Designing a minibinder against a DUF4262 domain protein

The target is a DUF4262 domain-containing protein from Pseudonocardiaceae.

Target sequence: MCRHCDHPDAREDHERFLREQIKDNGWVVVGIDGDRLYPPWAYTVGLTELGRPELVVTGMDAPQSVLLLNSVAAHFVHAEPSRPGEQVRLRDGPLIEFVELEQPSAHLFKAWEFYEHELRALQIVHADERGRWPWNPAFRGGRGGQPVLGMRAD

Starting binder: MITRKELLEVFREVLEEMPLSESREFQKNFIFSFLEKIAEENADEESFSAEDFEEFEERSGANYIVEELKELFEKLSESGGDAAEILKEFFQ

Co-folded model of the target and the binder:
């Protein structure tokens, strides 16, 4: 019985799957479930190959994260990327602000494996239903739950 | 009394040696990087206070974990025990 074959093969299959998605679609979304100490997060892998920063969202459920990331990624690819500090009202989504990640390697583990020192990332920080931001104590009625992975631009 | 610098050094040592899932790795990196920023100008002061955690909450959007961090640092401050074991339990 080969205890090593399952783990190495599974990782290479996952990497190949991601590469195929990037080749076919330009990027892929990787999502991580939350737990008692941390809310969920999701991020893109592949935008770096197109000369764009990767995109990250925290504190948003997986279906909505995928929709948001794909929508903004398509905009970054087909138009001009947004800048750190820029606020955007999404047509069918929340008000958002872009924040540059200080250490993408600490959070975007799959993207780091692909791009290492080339990796740059912007977080899509979203306001709650009342227009409050995570840096406001009233965000989500005080429940919080959206870690911000960098410093806001001026 | 343990300083912020000494406590962060213990944190760093524990983080480097622990095999963690991606979810746990993400959370430790997030917590550690933010605490480093708070401590940057005041590394020699007493470990973190309630005011520091309120600032962390306001700047990071991480109020979901602030009470647990306060409890963690209270244990680290009071304990004559093994800080590495306390940290390992927290991140399990």
């Amino acid at each position: 019985m080969c205890r090593h074959c399952d783990h190495p093969d599974a990782r290479e299959d996952h990497e190949r799957f991601l590469r195929e998605q990037i080749k076919d679609n330009g990027w892929v979304v990787v999502g991580i479930d939350g737990d008692r100490l941390y809310p969920p997060w999701a991020y893109t892998v592949g935008l770096t190959e197109l000369g764009r920063p990767e995109l990250v969202v925290t504190g948003m459920d997986a279906p909505q994260s995928v929709l948001l990331l794909n929508s903004v990624a398509a905009h970054f690819v087909h138009a001009e990327p947004s800048r750190p500090g820029e606020q955007v009202r999404l047509r069918d989504g929340p008000l958002i602000e872009f924040v540059e990640l200080e250490q993408p390697s600490a959070h975007l583990f799959k993207a780091w494996e692909f791009y290492e020192h080339e990796l740059r990332a912007l977080q899509i920080v979203h306001a709650d239903e009342r227009g409050r931001w995570p840096w406001n104590p009233a965000f989500r009625g005080g429940r919080g739950g959206q870690p911000v992975l960098g410093m806001r631009a001026d | 009394m343990i300083t912020r610098k000494e406590l962060l050094e213990v944190f760093r040592e524990v983080l480097e040696e622990m095999p963690l899932s991606e979810s746990r790795e993400f959370q430790k990196n997030f917590i550690f990087s933010f605490l480093e920023k708070i401590a940057e100008e005041n590394a020699d002061e007493e470990s973190f206070s309630a005011e520091d955690f309120e600032e962390f909450e306001e700047r990071s959007g991480a109020n979901y974990i602030v009470e647990e961090l306060k409890e963690l640092f209270e244990k680290l401050s009071e304990s004559g025990g093994d800080a590495a074991e306390i940290l390992k339990e927290f991140f399990q």

All structures and outcomes here are computed predictions, unverified by experiment.

1. Problem: Does S23A/S60M undermine what the starting binder does well? Solution: No, it is predicted to build on it, and becomes the working design. In helix 2, A23 gives up serine's hydrogen bond to target D35 and packing against W41. In helix 3, M60 keeps the backbone hydrogen bond to target V148, while binder N63 loses its bonds to G142 and G144. These contacts do not explain the gain.

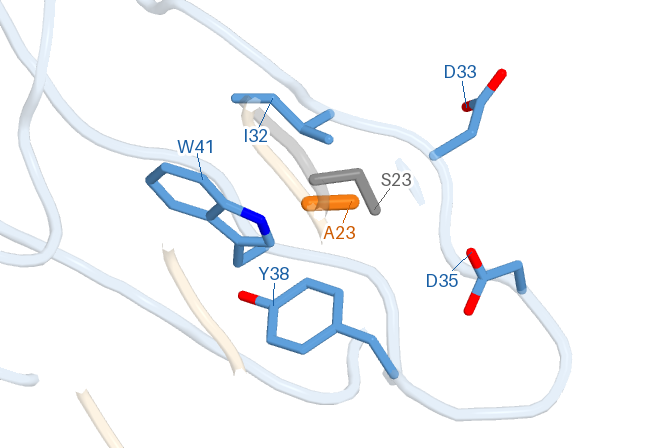
S23A near target D35, Y38 and W41, with the old side chain gray, the new one orange and target residues blue. Here and below, any dashes link polar atoms that lie close in one sampled model; the text counts only contacts that most of the models share.

2. Problem: What is the binding outcome of N29F/K37F/R59I? Solution: A large predicted reduction, with no reliable binding arrangement. Binder N29 hydrogen-bonded to target A106's backbone, K37 paired with E102, and R59 rested against M151. Hydrophobic replacements cannot reproduce those polar bonds, though no single substitution can be blamed.

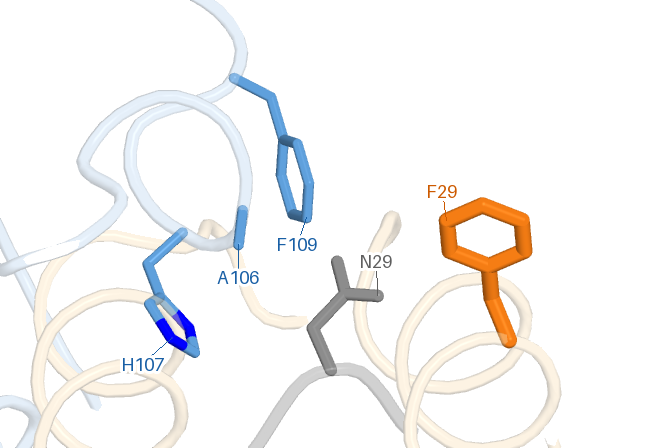
N29F near target A106, H107 and F109.

3. Problem: Does R24T/F30H reduce the binder's affinity? Solution: Yes, sharply in the prediction, which cannot place the binder with confidence. Threonine lacks R24's charge for pairing with target D35, and the more polar histidine may suit target P147 and L149 less than F30 did.

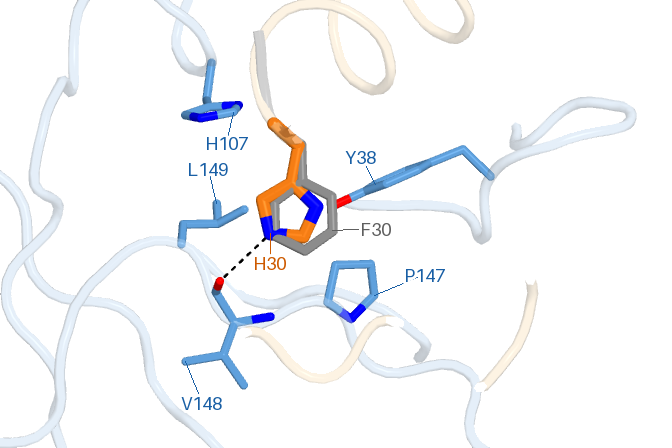
F30H near target Y38, P147 and L149.

4. Problem: Does E25D/F26L/F30M leave binding intact? Solution: No, modelled binding is severely impaired and the binder's position uncertain. E25 lay against target F109, F26 against W41, H107, F109 and L149, and F30 against P147 and L149. Shortening one side chain and removing two rings may spoil the fit of helix 2.

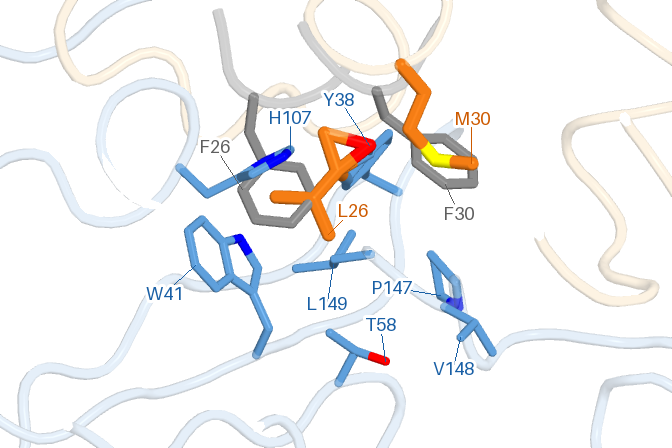
F26L/F30M near target W41, H107, P147 and L149.

5. Problem: Say what K37A/G61A does to the interaction. Solution: It is predicted to loosen it greatly, leaving no dependable complex. Alanine cannot form K37's salt bridge to target E102. Loop residue G61 skimmed target P134 and Q146 through V148, where an added methyl could crowd the surface or restrict the binder's backbone.

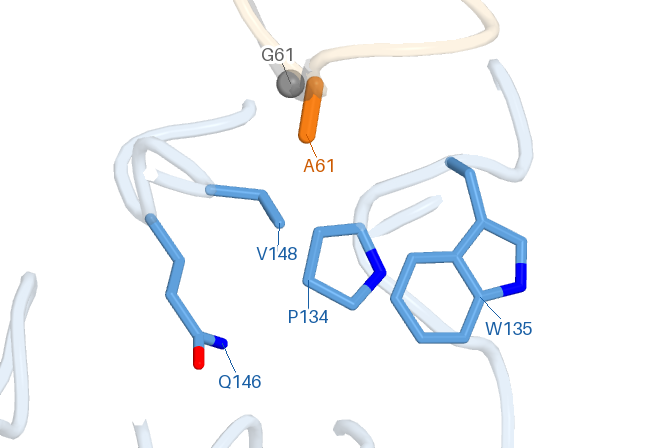
G61A near target P134, Q146 and V148.

6. Problem: Does F26D/Y64L undermine the working design's strengths? Solution: Yes, heavily, with no credible complex predicted. Aspartate brings charge to the largely nonpolar patch around target W41 and F109. Leucine replaces the loop tyrosine whose flat ring lay against target P39, G145 and P147. Either could be costly.

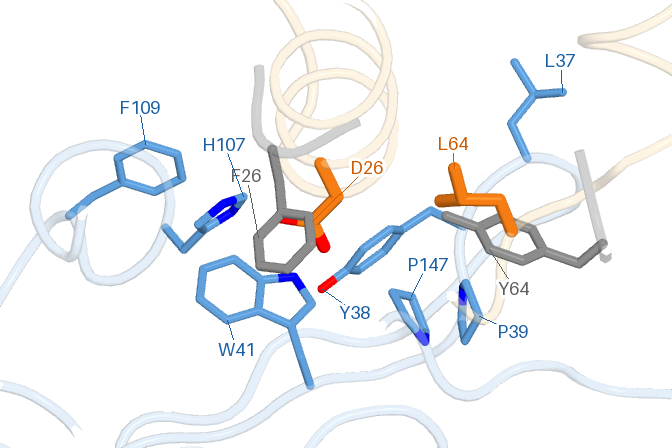
F26D/Y64L near target P39, W41, F109 and P147.

7. Problem: What is the binding outcome of F26Y/N63S/E68Y? Solution: A steep computed reduction, with the binder's placement unresolved. N63 only grazed target G142 through G144, and E68, in helix 4, grazed R36 and L37. Y26's added hydroxyl might crowd target W41 and H107, but its effect is not isolated.

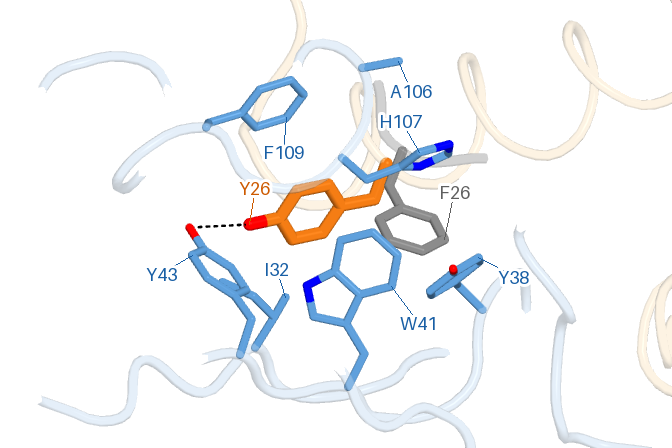
F26Y near target W41, H107 and F109.

8. Problem: Does R24G/F26G/K37N reduce affinity? Solution: No, it raises predicted affinity, and all three substitutions are carried forward. The salt bridges to target D35 and E102 disappear, as does F26's packing. Instead, G26's backbone hydrogen-bonds to target H107, and binder E22, A23 and F30 gain packing against I32, D35 and Y38, respectively. Glycine may let helix 2 sit closer, which leucine, aspartate and tyrosine at 26 would not allow. The lost salt bridges appear dispensable, so they are doubtful explanations for earlier setbacks.

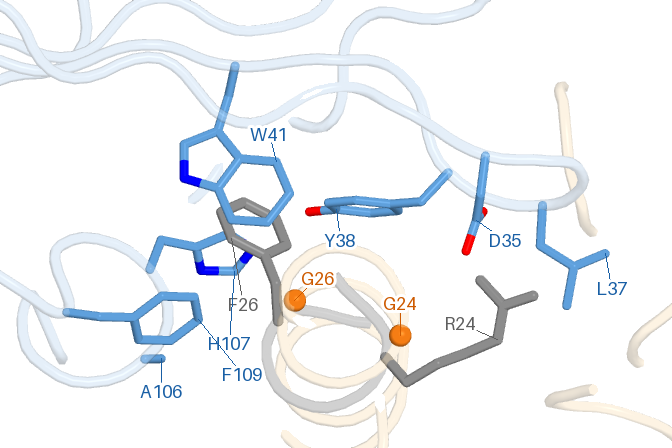
R24G/F26G near target D35, W41, H107 and F109.

9. Problem: Does E57L/Y64R/E89Y leave binding intact? Solution: No, predicted binding suffers badly and no convincing arrangement emerges. E57 and E89 merely brushed target P134 and R36, whereas Y64 nestled against Y38, P39, G145 and P147. Trading that ring for a flexible, charged chain is the likeliest cause.

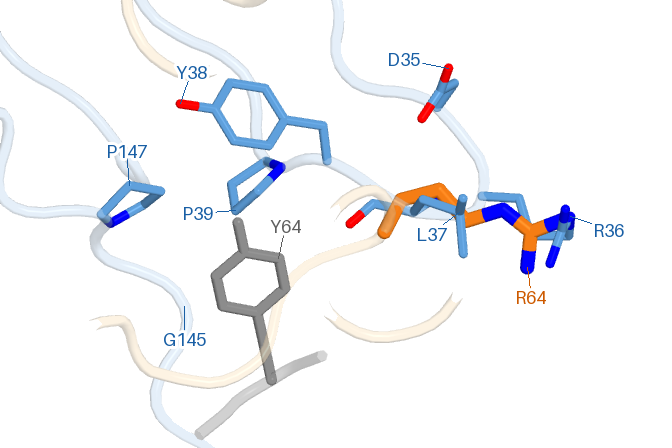
Y64R near target Y38, P39, G145 and P147.

10. Problem: Say what E58A/F90H does to the interaction. Solution: It loosens the modelled interaction drastically, leaving the binder's position in doubt. E58 hardly reached target W135. F90, in helix 5, leaned on target L37 and hydrogen-bonded to R36 through its backbone. Histidine could keep that bond but is probably a poorer partner for leucine.

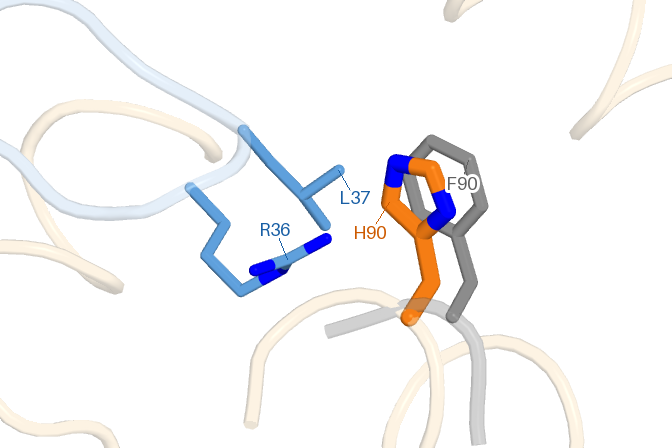
F90H near target R36 and L37.

11. Problem: Does F30V/M60Y undermine the working design? Solution: Yes, the prediction is far worse. V30 still meets target Y38 but no longer reaches P147 or L149. Y60 keeps the V148 backbone bond and adds a hydrogen bond to target E102, while binder N63 and Y64 gain contacts with P137 and G144. These additions apparently cannot offset the lost nonpolar packing, though Y60 could itself be unfavorable.

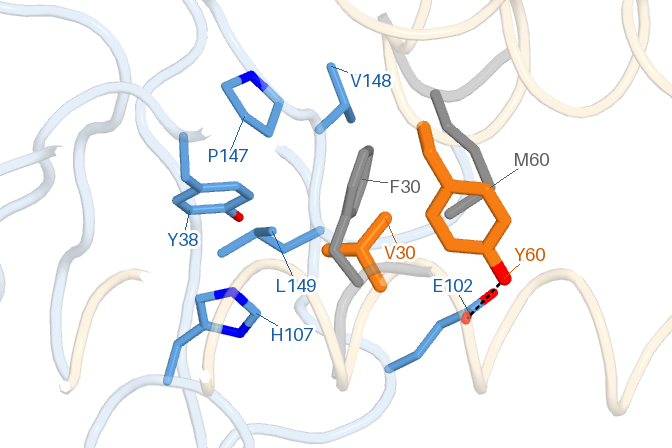
F30V/M60Y near target Y38, E102, P147 and L149.

12. Problem: What is the binding outcome of Q27L/F30W? Solution: A predicted improvement, and both substitutions join the working design. Nonpolar L27 keeps glutamine's contact with target Y38 and adds L37. W30 gives up target L149 but still covers Y38 and P147, and hydrogen-bonds to V148's backbone, which phenylalanine's ring cannot do. Binder Y64 trades Y38 and P147 for G144 and a bond to L37's backbone. Both substitutions plausibly contribute.

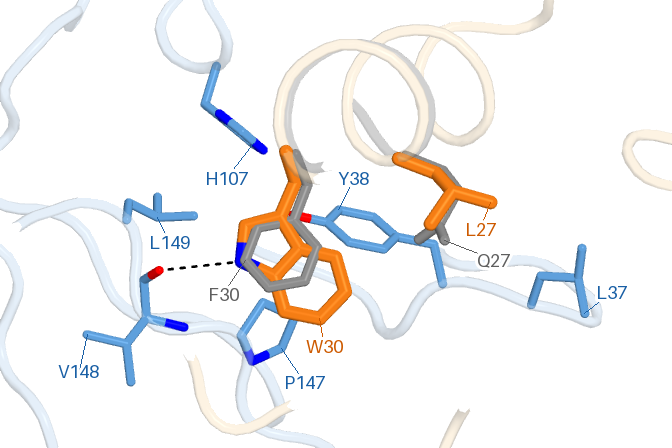
Q27L/F30W near target L37, Y38, P147 and V148.

13. Problem: Does R12E/S33I reduce affinity? Solution: No, predicted affinity stays about level, and the working design is unchanged. Position 12, in helix 1, makes no lasting target contact with either charge. Unlike serine, I33 brushes target E102, Q103, A106 and L149, probably too lightly to matter.

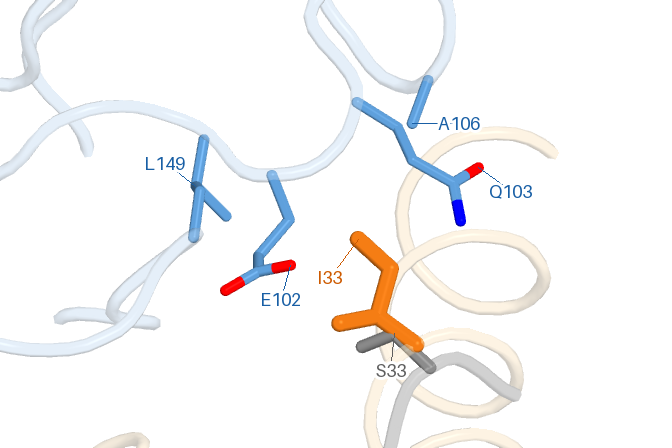
S33I near target E102, Q103, A106 and L149.

14. Problem: Does G24R/E40K/D82N leave binding intact? Solution: No, it impairs predicted binding. R24 restores the salt bridge to target D35 and lies against L37, and binder E68 pairs with R36, but F90 loses its backbone bond to R36. Positions 40 and 82 stay clear of the target. Arginine may disturb this target loop, although the distant charge changes could also matter.

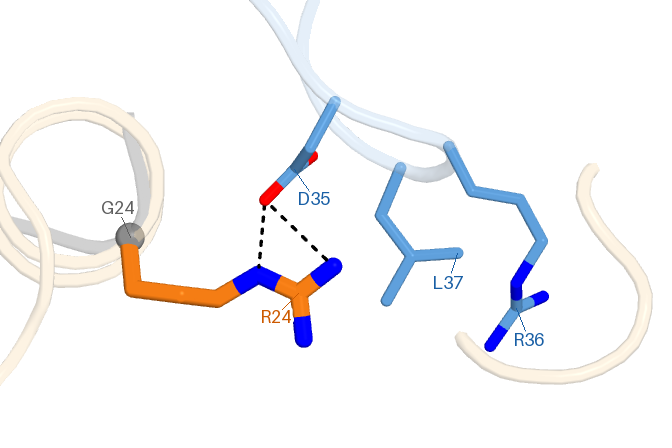
G24R near target D35, R36 and L37.

15. Problem: Say what L27N/E58Q/M60F does to the interaction. Solution: It is expected to loosen it. Shorter, polar N27 keeps target Y38 but loses L37, as do binder Y64 and I65. Q58, like glutamate, only skims target W135. F60 retains the V148 bond and adds packing against M151, and W30 reaches L149. The losses around L37 seem to outweigh these gains.

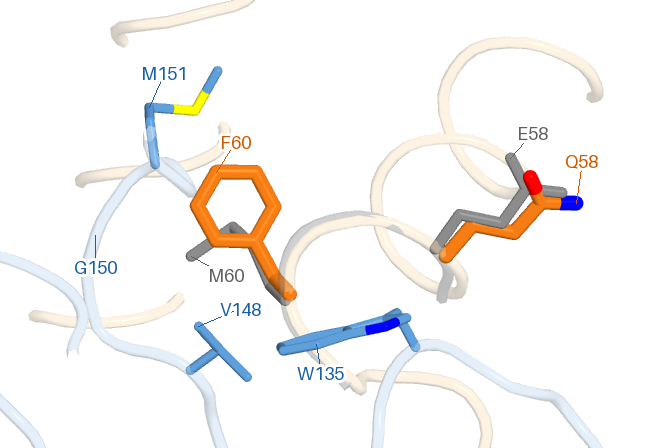
E58Q/M60F near target W135, V148 and M151.

The best binder is design 12, carrying S23A/R24G/F26G/Q27L/F30W/K37N/S60M. It is predicted to bind far better than the start, with a confidently modelled interface.

Final binder: MITRKELLEVFREVLEEMPLSEAGEGLKNWIFSFLENIAEENADEESFSAEDFEEFEERMGANYIVEELKELFEKLSESGGDAAEILKEFFQ

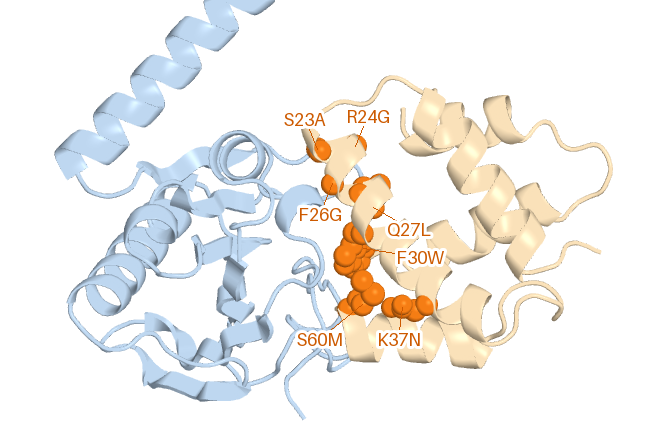
The final complex, with the target pale blue, the binder pale orange and side chains that differ from the start as orange spheres.

The predictions favor a close-fitting helix 2: alanine at 23 and glycine at 24 beside target D35, glycine at 26 against H107, leucine at 27 on L37 and Y38, and tryptophan at 30 on Y38 and P147. Binder E22 packs against target I32 and F109, while N29, W30, M60 and Y64 hydrogen-bond to the target's backbone. Aromatic Y64 and F90, with nonpolar I65, hold the target loop around L37.

The predictions discourage smaller or more polar residues at 27 and 30, replacing N29, G61, Y64 or F90, aromatics at 60, and adding salt bridges at the expense of fit. Because substitutions always came in groups, each preference remains an inference.